# Designing a nanobody against a scallop dynein

A helical surface that mixes charged, polar and greasy side chains poses an awkward chemical problem. A binder has to cover the hydrocarbon while repaying the polar groups for the water they lose. Here the surface belongs to axonemal dynein heavy chain 6 from Mizuhopecten yessoensis, possibly a single domain of it, and the binder is a nanobody.

Target: MDKVKKSDLVELKALNAPPQDVKEILAATMTLLGKENARDYRTAKRELGSSTFLKTLSTFDVDSVSVEAAKKANEYIQGITVESVRKVSGASVSMFCWVQDVISQTEQIVIDFRAT

Starting nanobody: QVQLQESGGGLVQAGGSLRLSCTVSGRTSDEYAFGWFRQAAGKGREFVAAMTLLLGRTYHTDSVKGRFTISKDSAKNTMYLQMNSLKPEDTAVYYCAHGRAINPGLTLETVDNWGQGTQVTVSS

This is the structural model for those sequences.
């Protein structure tokens, strides 16, 4: 799993008009973190500026994610691939991988619980 | 109880495209997935792609990534496999499958229901 790095956050925060795929990745991230107004790019800008944001991602508790939040985040990133993200923002690749991993883990936890 | 019917198989030239359909009837639940397996002559049945019912996440075997896309039309109770850039080695009988989802997708052990299969033949 690729870790989100400080340099990635600096580059993302410096974007004045991020591409649509980057906006969707950020909206998915904010949704998984439980932030209000997750689709508003200003929410993501504020969080990217937080001194604790990198630690929040790296120590994130997947069990805190509701099925509804995971479903919404997954909808935001529909059709986005690592290849397409790399073409528009190399800095967003690690965040996209983080989002995908959280969504997959949340789904597996729920499926495993229901199977028992 | 879950019943699956495939259609859309046929003969196609290498590099061509084909879309398989799987009409689904019966009741299912969120811990399940729909998927596609294939079986080439003289070989075992192998996983191609799956879509989970809980979140709709998709999984594809490495040899078809970027070429095949699994999708769903809930209004028609139909699953699709869009196959692009077809190669002769994609020649097989393709089976629609339903079973308990397991990361990443489905296995032969978790499949409960199969369709009858549809032949796909890719000529060079």
């Amino acid at each position: 799993m690729d870790k989100v790095k400080k340099s990635d956050l600096v580059e993302l925060k410096a974007l004045n008009a991020p591409p649509q795929d980057v906006k969707e990745i950020l909206a998915a991230t904010m949704t998984l973190l439980g932030k209000e107004n997750a689709r508003d790019y200003r929410t993501a800008k504020r969080e990217l500026g937080s001194s604790t944001f990198l630690k929040t991602l790296s120590t994130f508790d997947v069990d805190s994610v509701s099925v509804e939040a995971a479903k919404k985040a997954n909808e935001y990133i529909q059709g986005i691939t690592v290849e397409s993200v790399r073409k528009v923002s190399g800095a967003s690749v690690s965040m996209f991988c983080w989002v995908q991993d959280v969504i997959s883990q949340t789904e597996q936890i729920v499926i495993d619980f229901r199977a028992t | 109880q879950v019943q699956l019917q495939e259609s859309g198989g046929g003969l196609v030239q290498a590099g061509g495209s084909l879309r398989l359909s799987c009409t689904v009837s019966g009741r299912t639940s969120d811990e399940y997935a729909f998927g596609w397996f294939r079986q080439a002559a003289g070989k075992g049945r192998e996983f191609v792609a799956a879509m989970t019912l809980l979140l709709g996440r998709t999984y594809h075997t490495d040899s078809v990534k970027g070429r095949f896309t699994i999708s769903k039309d809930s209004a028609k109770n139909t699953m699709y496999l869009q196959m692009n850039s077809l190669k002769p080695e994609d020649t097989a009988v393709y089976y629609c499958a339903h079973g308990r989802a397991i990361n990443p997708g489905l296995t032969l052990e978790t499949v409960d229901n199969w369709g009858q299969g549809t032949q796909v033949t890719v000529s060079s």

Numbering runs sequentially along each chain and follows no antibody scheme. All structures and binding outcomes here are computed, and none is measured. Each round alters the template, meaning the best design so far, and is compared with it. Changes are always to the binder.

Round 1. I102V trims a CDR3 residue that only grazes target Q108. The variant's predicted grip is about as tight as before, so the template stays. Valine grazes Q108 too, suggesting that the missing carbon does little.

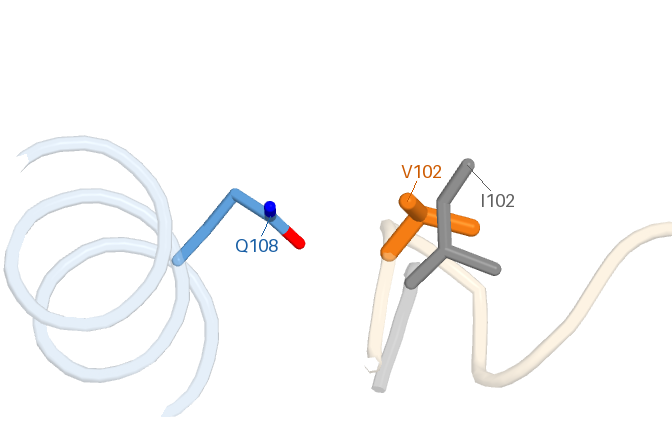
I102V beside target Q108, with the old side chain gray, the new one orange and target residues blue. Each close-up shows one of several predicted models, with close polar atoms joined by dashes; the text goes by what most predictions agree on, which may be fewer bonds.

Round 2. L55G removes a CDR2 side chain that packs against target K71 and E107, at a position whose backbone hydrogen-bonds to target N74 and E107. Predicted binding is far weaker, and no reliable pose emerges. Glycine probably both forfeits the packing and loosens the backbone that makes those bonds.

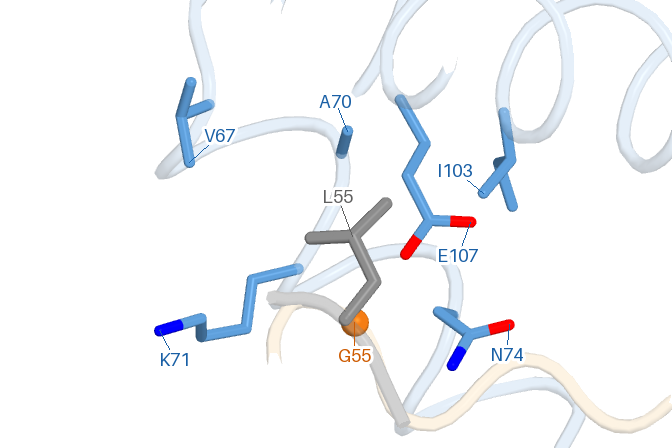
L55G laid onto the earlier pose, near target K71, N74 and E107.

Round 3. L54H/Y59H alters two CDR2 residues: L54 lies against target E107 and V110, while Y59 brushes target S104 and E107. Swapping in both is expected to leave a much weaker binder, with no clear placement on the target. A polar ring may sit poorly against V110, but the two changes cannot be separated.

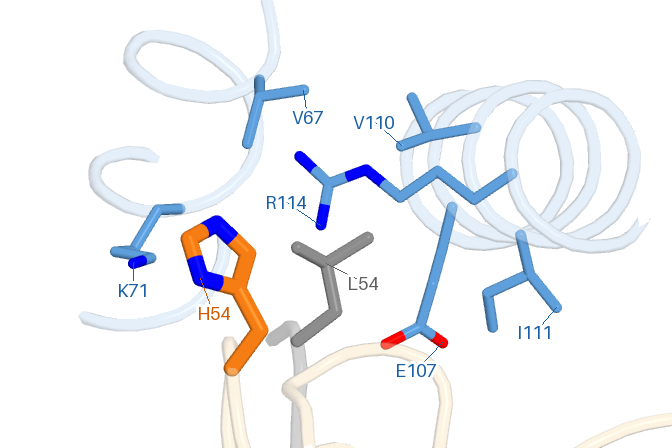
L54H laid onto the earlier pose, near target E107 and V110.

Round 4. L54F replaces the leucine on target E107 and V110 with a larger hydrophobic group. Predicted affinity drops sharply, and the pose becomes uncertain. Greasiness alone seems insufficient here; the spot probably suits a branched side chain better than a broad, flat ring.

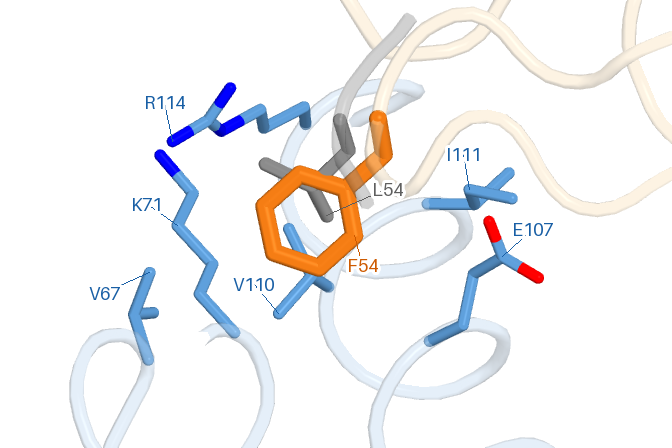
L54F with target E107, V110 and I111.

Round 5. D30N/R57Y spans two loops. In CDR1, D30 forms a salt bridge with target R114; in CDR2, R57 hydrogen-bonds to target N74, Q100 and S104 and packs on target I103. The modelled consequence for complex formation is a large loss, without a dependable pose. Asparagine lacks the bridge's charge and tyrosine lacks arginine's spread of hydrogen-bond donors, so either could be responsible.

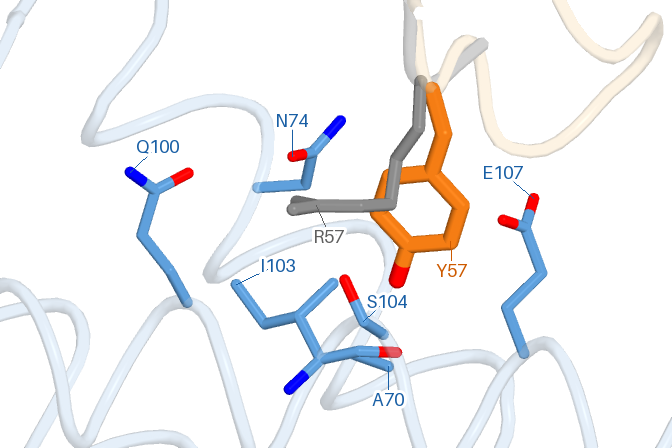
R57Y laid onto the earlier pose, near target N74, Q100 and S104.

Round 6. L55F/N103L replaces the leucine on target K71 and E107, along with a CDR3 asparagine that packs against target Q108 and bonds to it through the backbone. Of the two designs, the better predicted binder is the variant, which becomes the template. The backbone bonds survive, F55 additionally reaches target A70 and I103, binder L103 adds packing on target E107, and binder A101 meets target I111. More buried hydrocarbon is a plausible reason, though neither change can claim the gain alone.

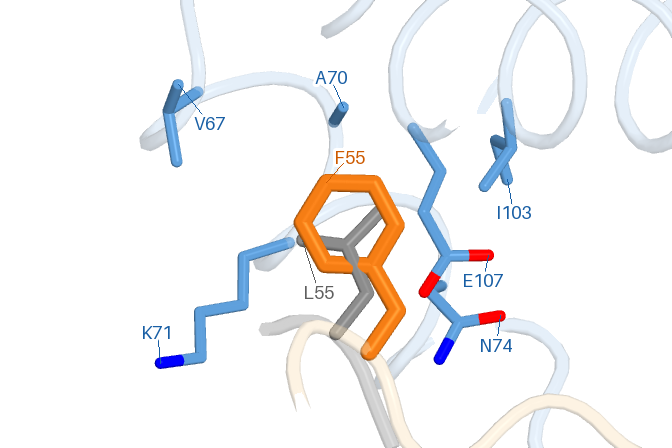
L55F among target A70, K71, I103 and E107.

Round 7. L54Y/L103G changes the leucine on target E107 and V110 and the new leucine on target E107 and Q108. The predicted grip is far looser, with no trustworthy pose. A ring at 54 echoes round 4, while glycine strips away CDR3 packing; both may contribute.

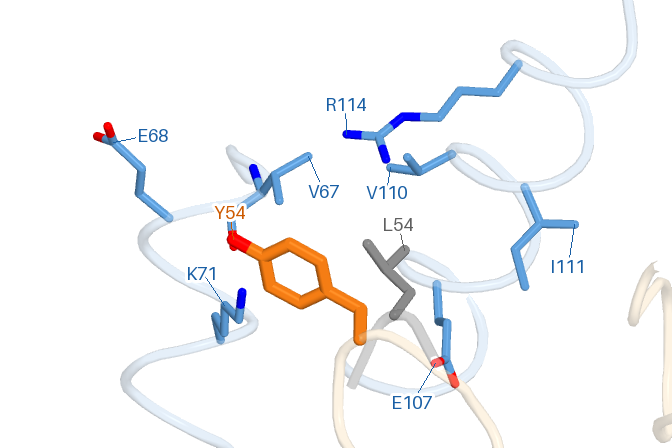
L54Y laid onto the earlier pose, near target E107, V110 and R114.

Round 8. R57Y, alone this time, replaces the arginine that bonds to target N74, S104 and the Q100 backbone and rests on target I103. Computed binding is much weaker, and the nanobody finds no convincing position. This change is damaging without D30N, probably because one hydroxyl on a rigid ring cannot stand in for a flexible, many-donor side chain.

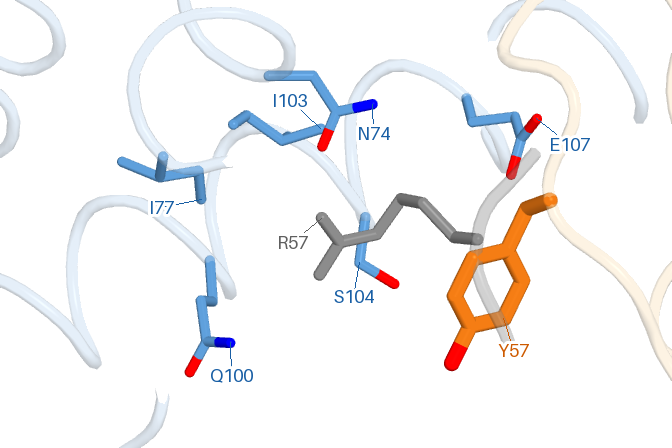
R57Y with target N74, Q100, I103 and S104.

Round 9. R100G removes the CDR3 side chain that leans on target A115. The swap is predicted to leave a weaker binder. Glycine keeps no lasting contact, although binder L103 picks up target S104. Arginine's long stem likely supplies useful packing, and glycine may also slacken the loop.

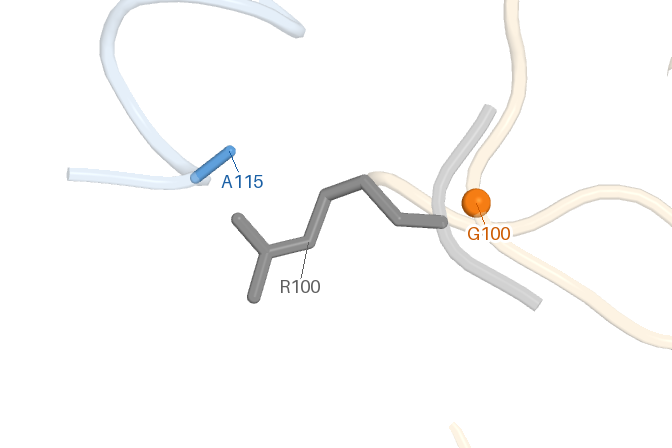
R100G beside target A115.

Round 10. L108P changes a CDR3 leucine that has no persistent contact with the target. Affinity is expected to stay about where it is, and the template is unchanged. Proline also stays clear of the target, and the loop apparently tolerates its rigid backbone.

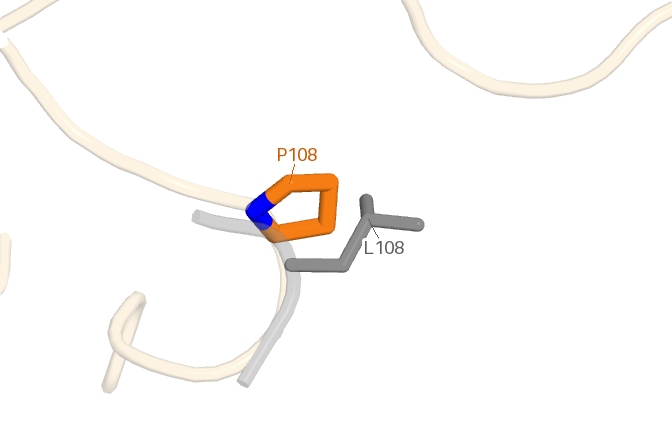
L108P, with no target residue near enough to draw.

Round 11. I102V returns on the current template, where the isoleucine still just skims target Q108. The prediction shows no real difference in complex formation, so the change is not kept. Valine makes the same faint contact, again suggesting a peripheral position.

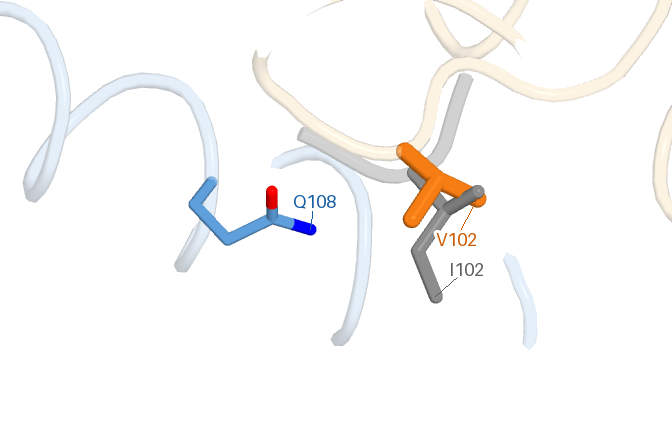
I102V next to target Q108.

Round 12. F55D/I102L replaces the ring that covers target A70, K71, I103 and E107, plus the isoleucine grazing target Q108. Between template and variant, the template is by far the better predicted binder, and the variant has no reliable pose. Aspartate is the likelier culprit, since it would put negative charge beside E107 and uncover hydrocarbon, but it is not tested alone.

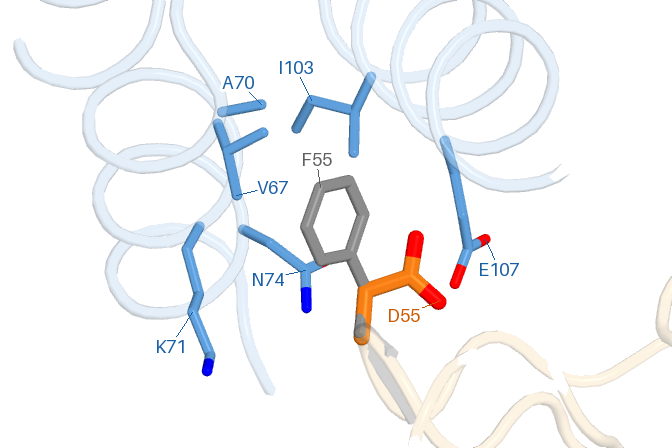
F55D laid onto the earlier pose, near target A70, K71, I103 and E107.

Round 13. Y59L/L103I changes the tyrosine brushing target S104 and E107 and the leucine that packs on target E107 and Q108, with a backbone bond to the latter. The modelled grip is looser. L59 has no stable contact. Binder I103 packs on target E107, Q108 and I111 but lacks the backbone bond, and binder A101 loses I111. Any of these losses might matter.

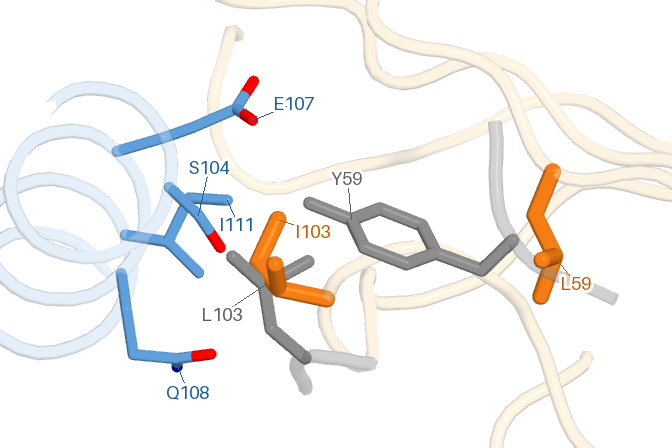
Y59L/L103I with target S104, E107, Q108 and I111.

Round 14. L103I now comes alone, replacing that same leucine on target E107 and Q108. Predicted binding is stronger, and this becomes the template. Binder I103 keeps the backbone bond to Q108 and extends its packing to target S104, although binder A101 again loses target I111. Isoleucine's earlier branch may fit the helix better, and the comparison points to Y59L as the cost in round 13.

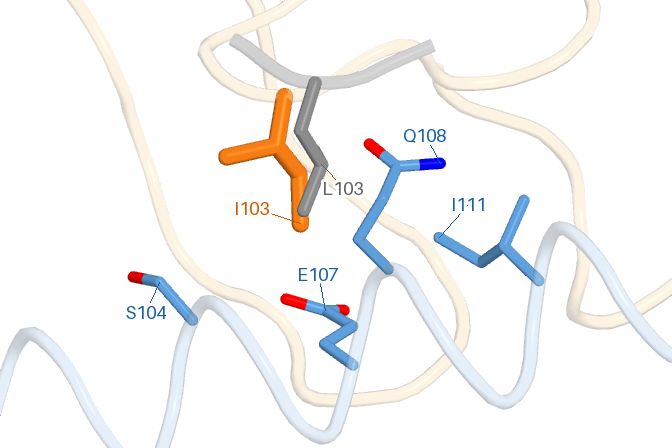
L103I with target S104, E107, Q108 and I111.

Round 15. A101F/I102S alters neighbors in CDR3: A101 lightly touches target Q108 and I111, and I102 skims Q108. Swapping in the pair is predicted to give a stronger binder, and both changes enter the template. F101 packs on I111 and S102 still only grazes Q108, while binder I103 gives up packing on target S104 and E107. A ring covering I111 is an appealing explanation, but serine's share is unknown.

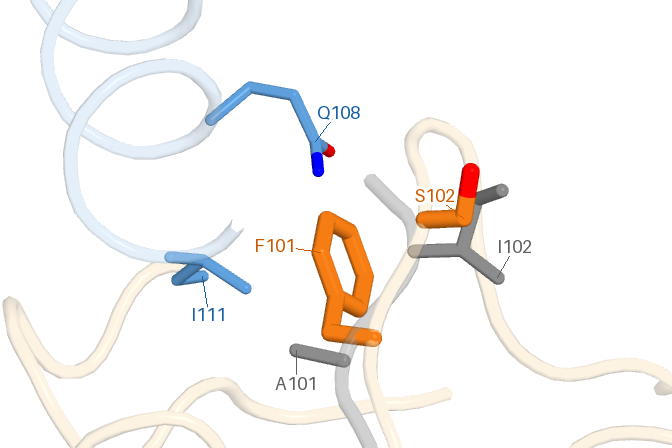
A101F/I102S beside target Q108 and I111.

Round 16. Y59I replaces a tyrosine that, in this template, hydrogen-bonds to target S104. Computed affinity falls steeply. I59 makes no sustained contact. Binder R57 trades its hydrogen bonds to target N74 and S104 for packing on S104 and E107 and a salt bridge to E107, and binder E31 loses its packing on target I111. Tyrosine may therefore help position R57 as well as supply its own bond, and the new salt bridge does not appear to compensate.

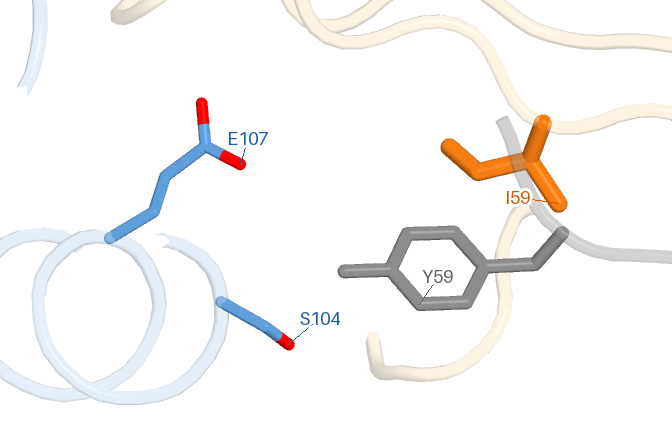
Y59I with target S104 and E107.

Round 17. F55H changes the ring that now spans target V67, A70, K71, I103 and E107, with backbone bonds to target N74 and E107. The predicted result for complex formation is a heavy loss, leaving no credible pose. Histidine is aromatic but smaller and more polar. Since leucine also gives a workable pose here, hydrophobic bulk seems to matter more than having a ring.

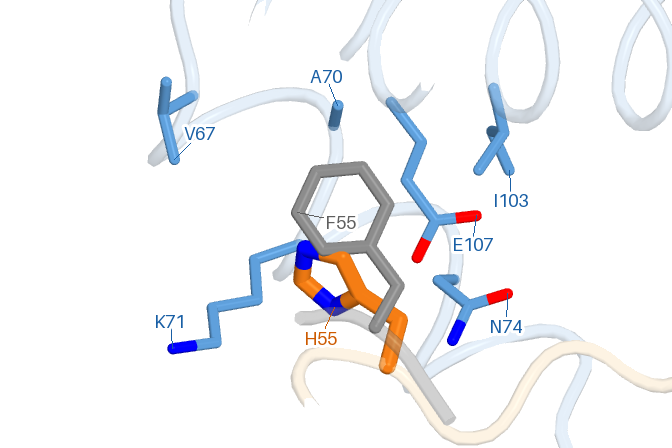
F55H laid onto the earlier pose, near target V67, A70, K71, I103 and E107.

Round 18. A33S adds a hydroxyl to a CDR1 residue that makes no regular contact with the target. Neither design is predicted to bind clearly better, so the template stands. Serine makes no steady contact either, which probably explains the indifference.

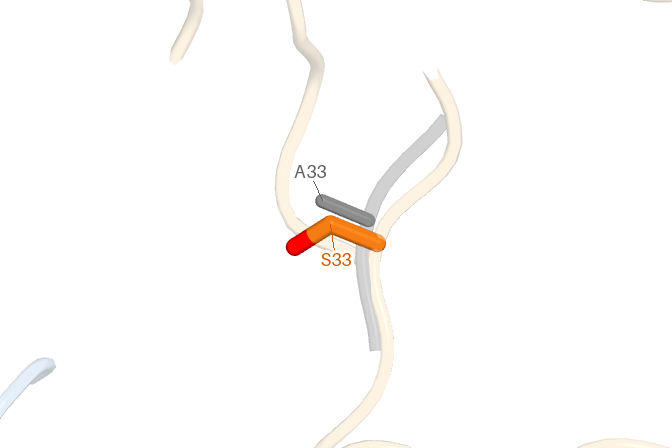
A33S, with no target residue within drawing range.

The best design overall comes from round 15 and carries L55F/A101F/I102S/N103I. It is predicted to bind far better than the starting nanobody, with a confidently modelled interface.

Final nanobody: QVQLQESGGGLVQAGGSLRLSCTVSGRTSDEYAFGWFRQAAGKGREFVAAMTLLFGRTYHTDSVKGRFTISKDSAKNTMYLQMNSLKPEDTAVYYCAHGRFSIPGLTLETVDNWGQGTQVTVSS

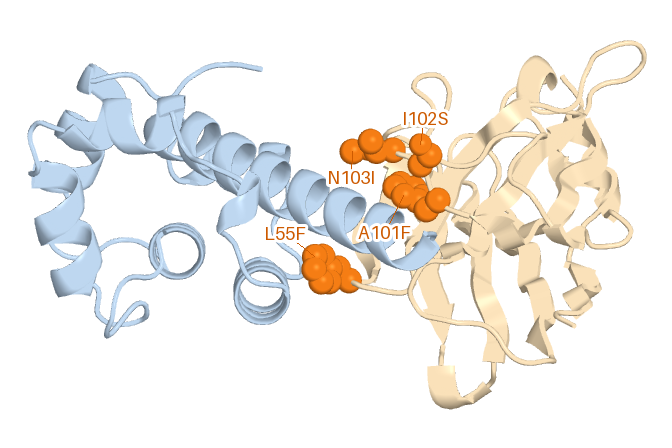
The final complex, with the target pale blue, the binder pale orange and side chains that differ from the start as orange spheres.

So what does this target want? The predictions favor a binder anchored by CDR2 around target E107, which binder T52 hydrogen-bonds to throughout the move from first design to best, though T52 itself is never varied. They favor leucine at binder 54 against target V110, and a large hydrophobe such as phenylalanine at 55, over target V67, A70, K71 and I103. Arginine at 57 and tyrosine at 59 serve the polar patch formed by target N74, Q100 and S104.

In CDR3, the predictions favor keeping R100 on target A115 and placing isoleucine at 103, with its backbone bonded to target Q108. Phenylalanine at 101 covers target I111, though its support comes only alongside S102. Binder positions 33, 102 and 108 look tolerant of the few changes that test them singly. The things to avoid are rings at 54, small or polar residues at 55, tyrosine at 57, aliphatic replacements at 59, and glycine where a side chain packs on the target.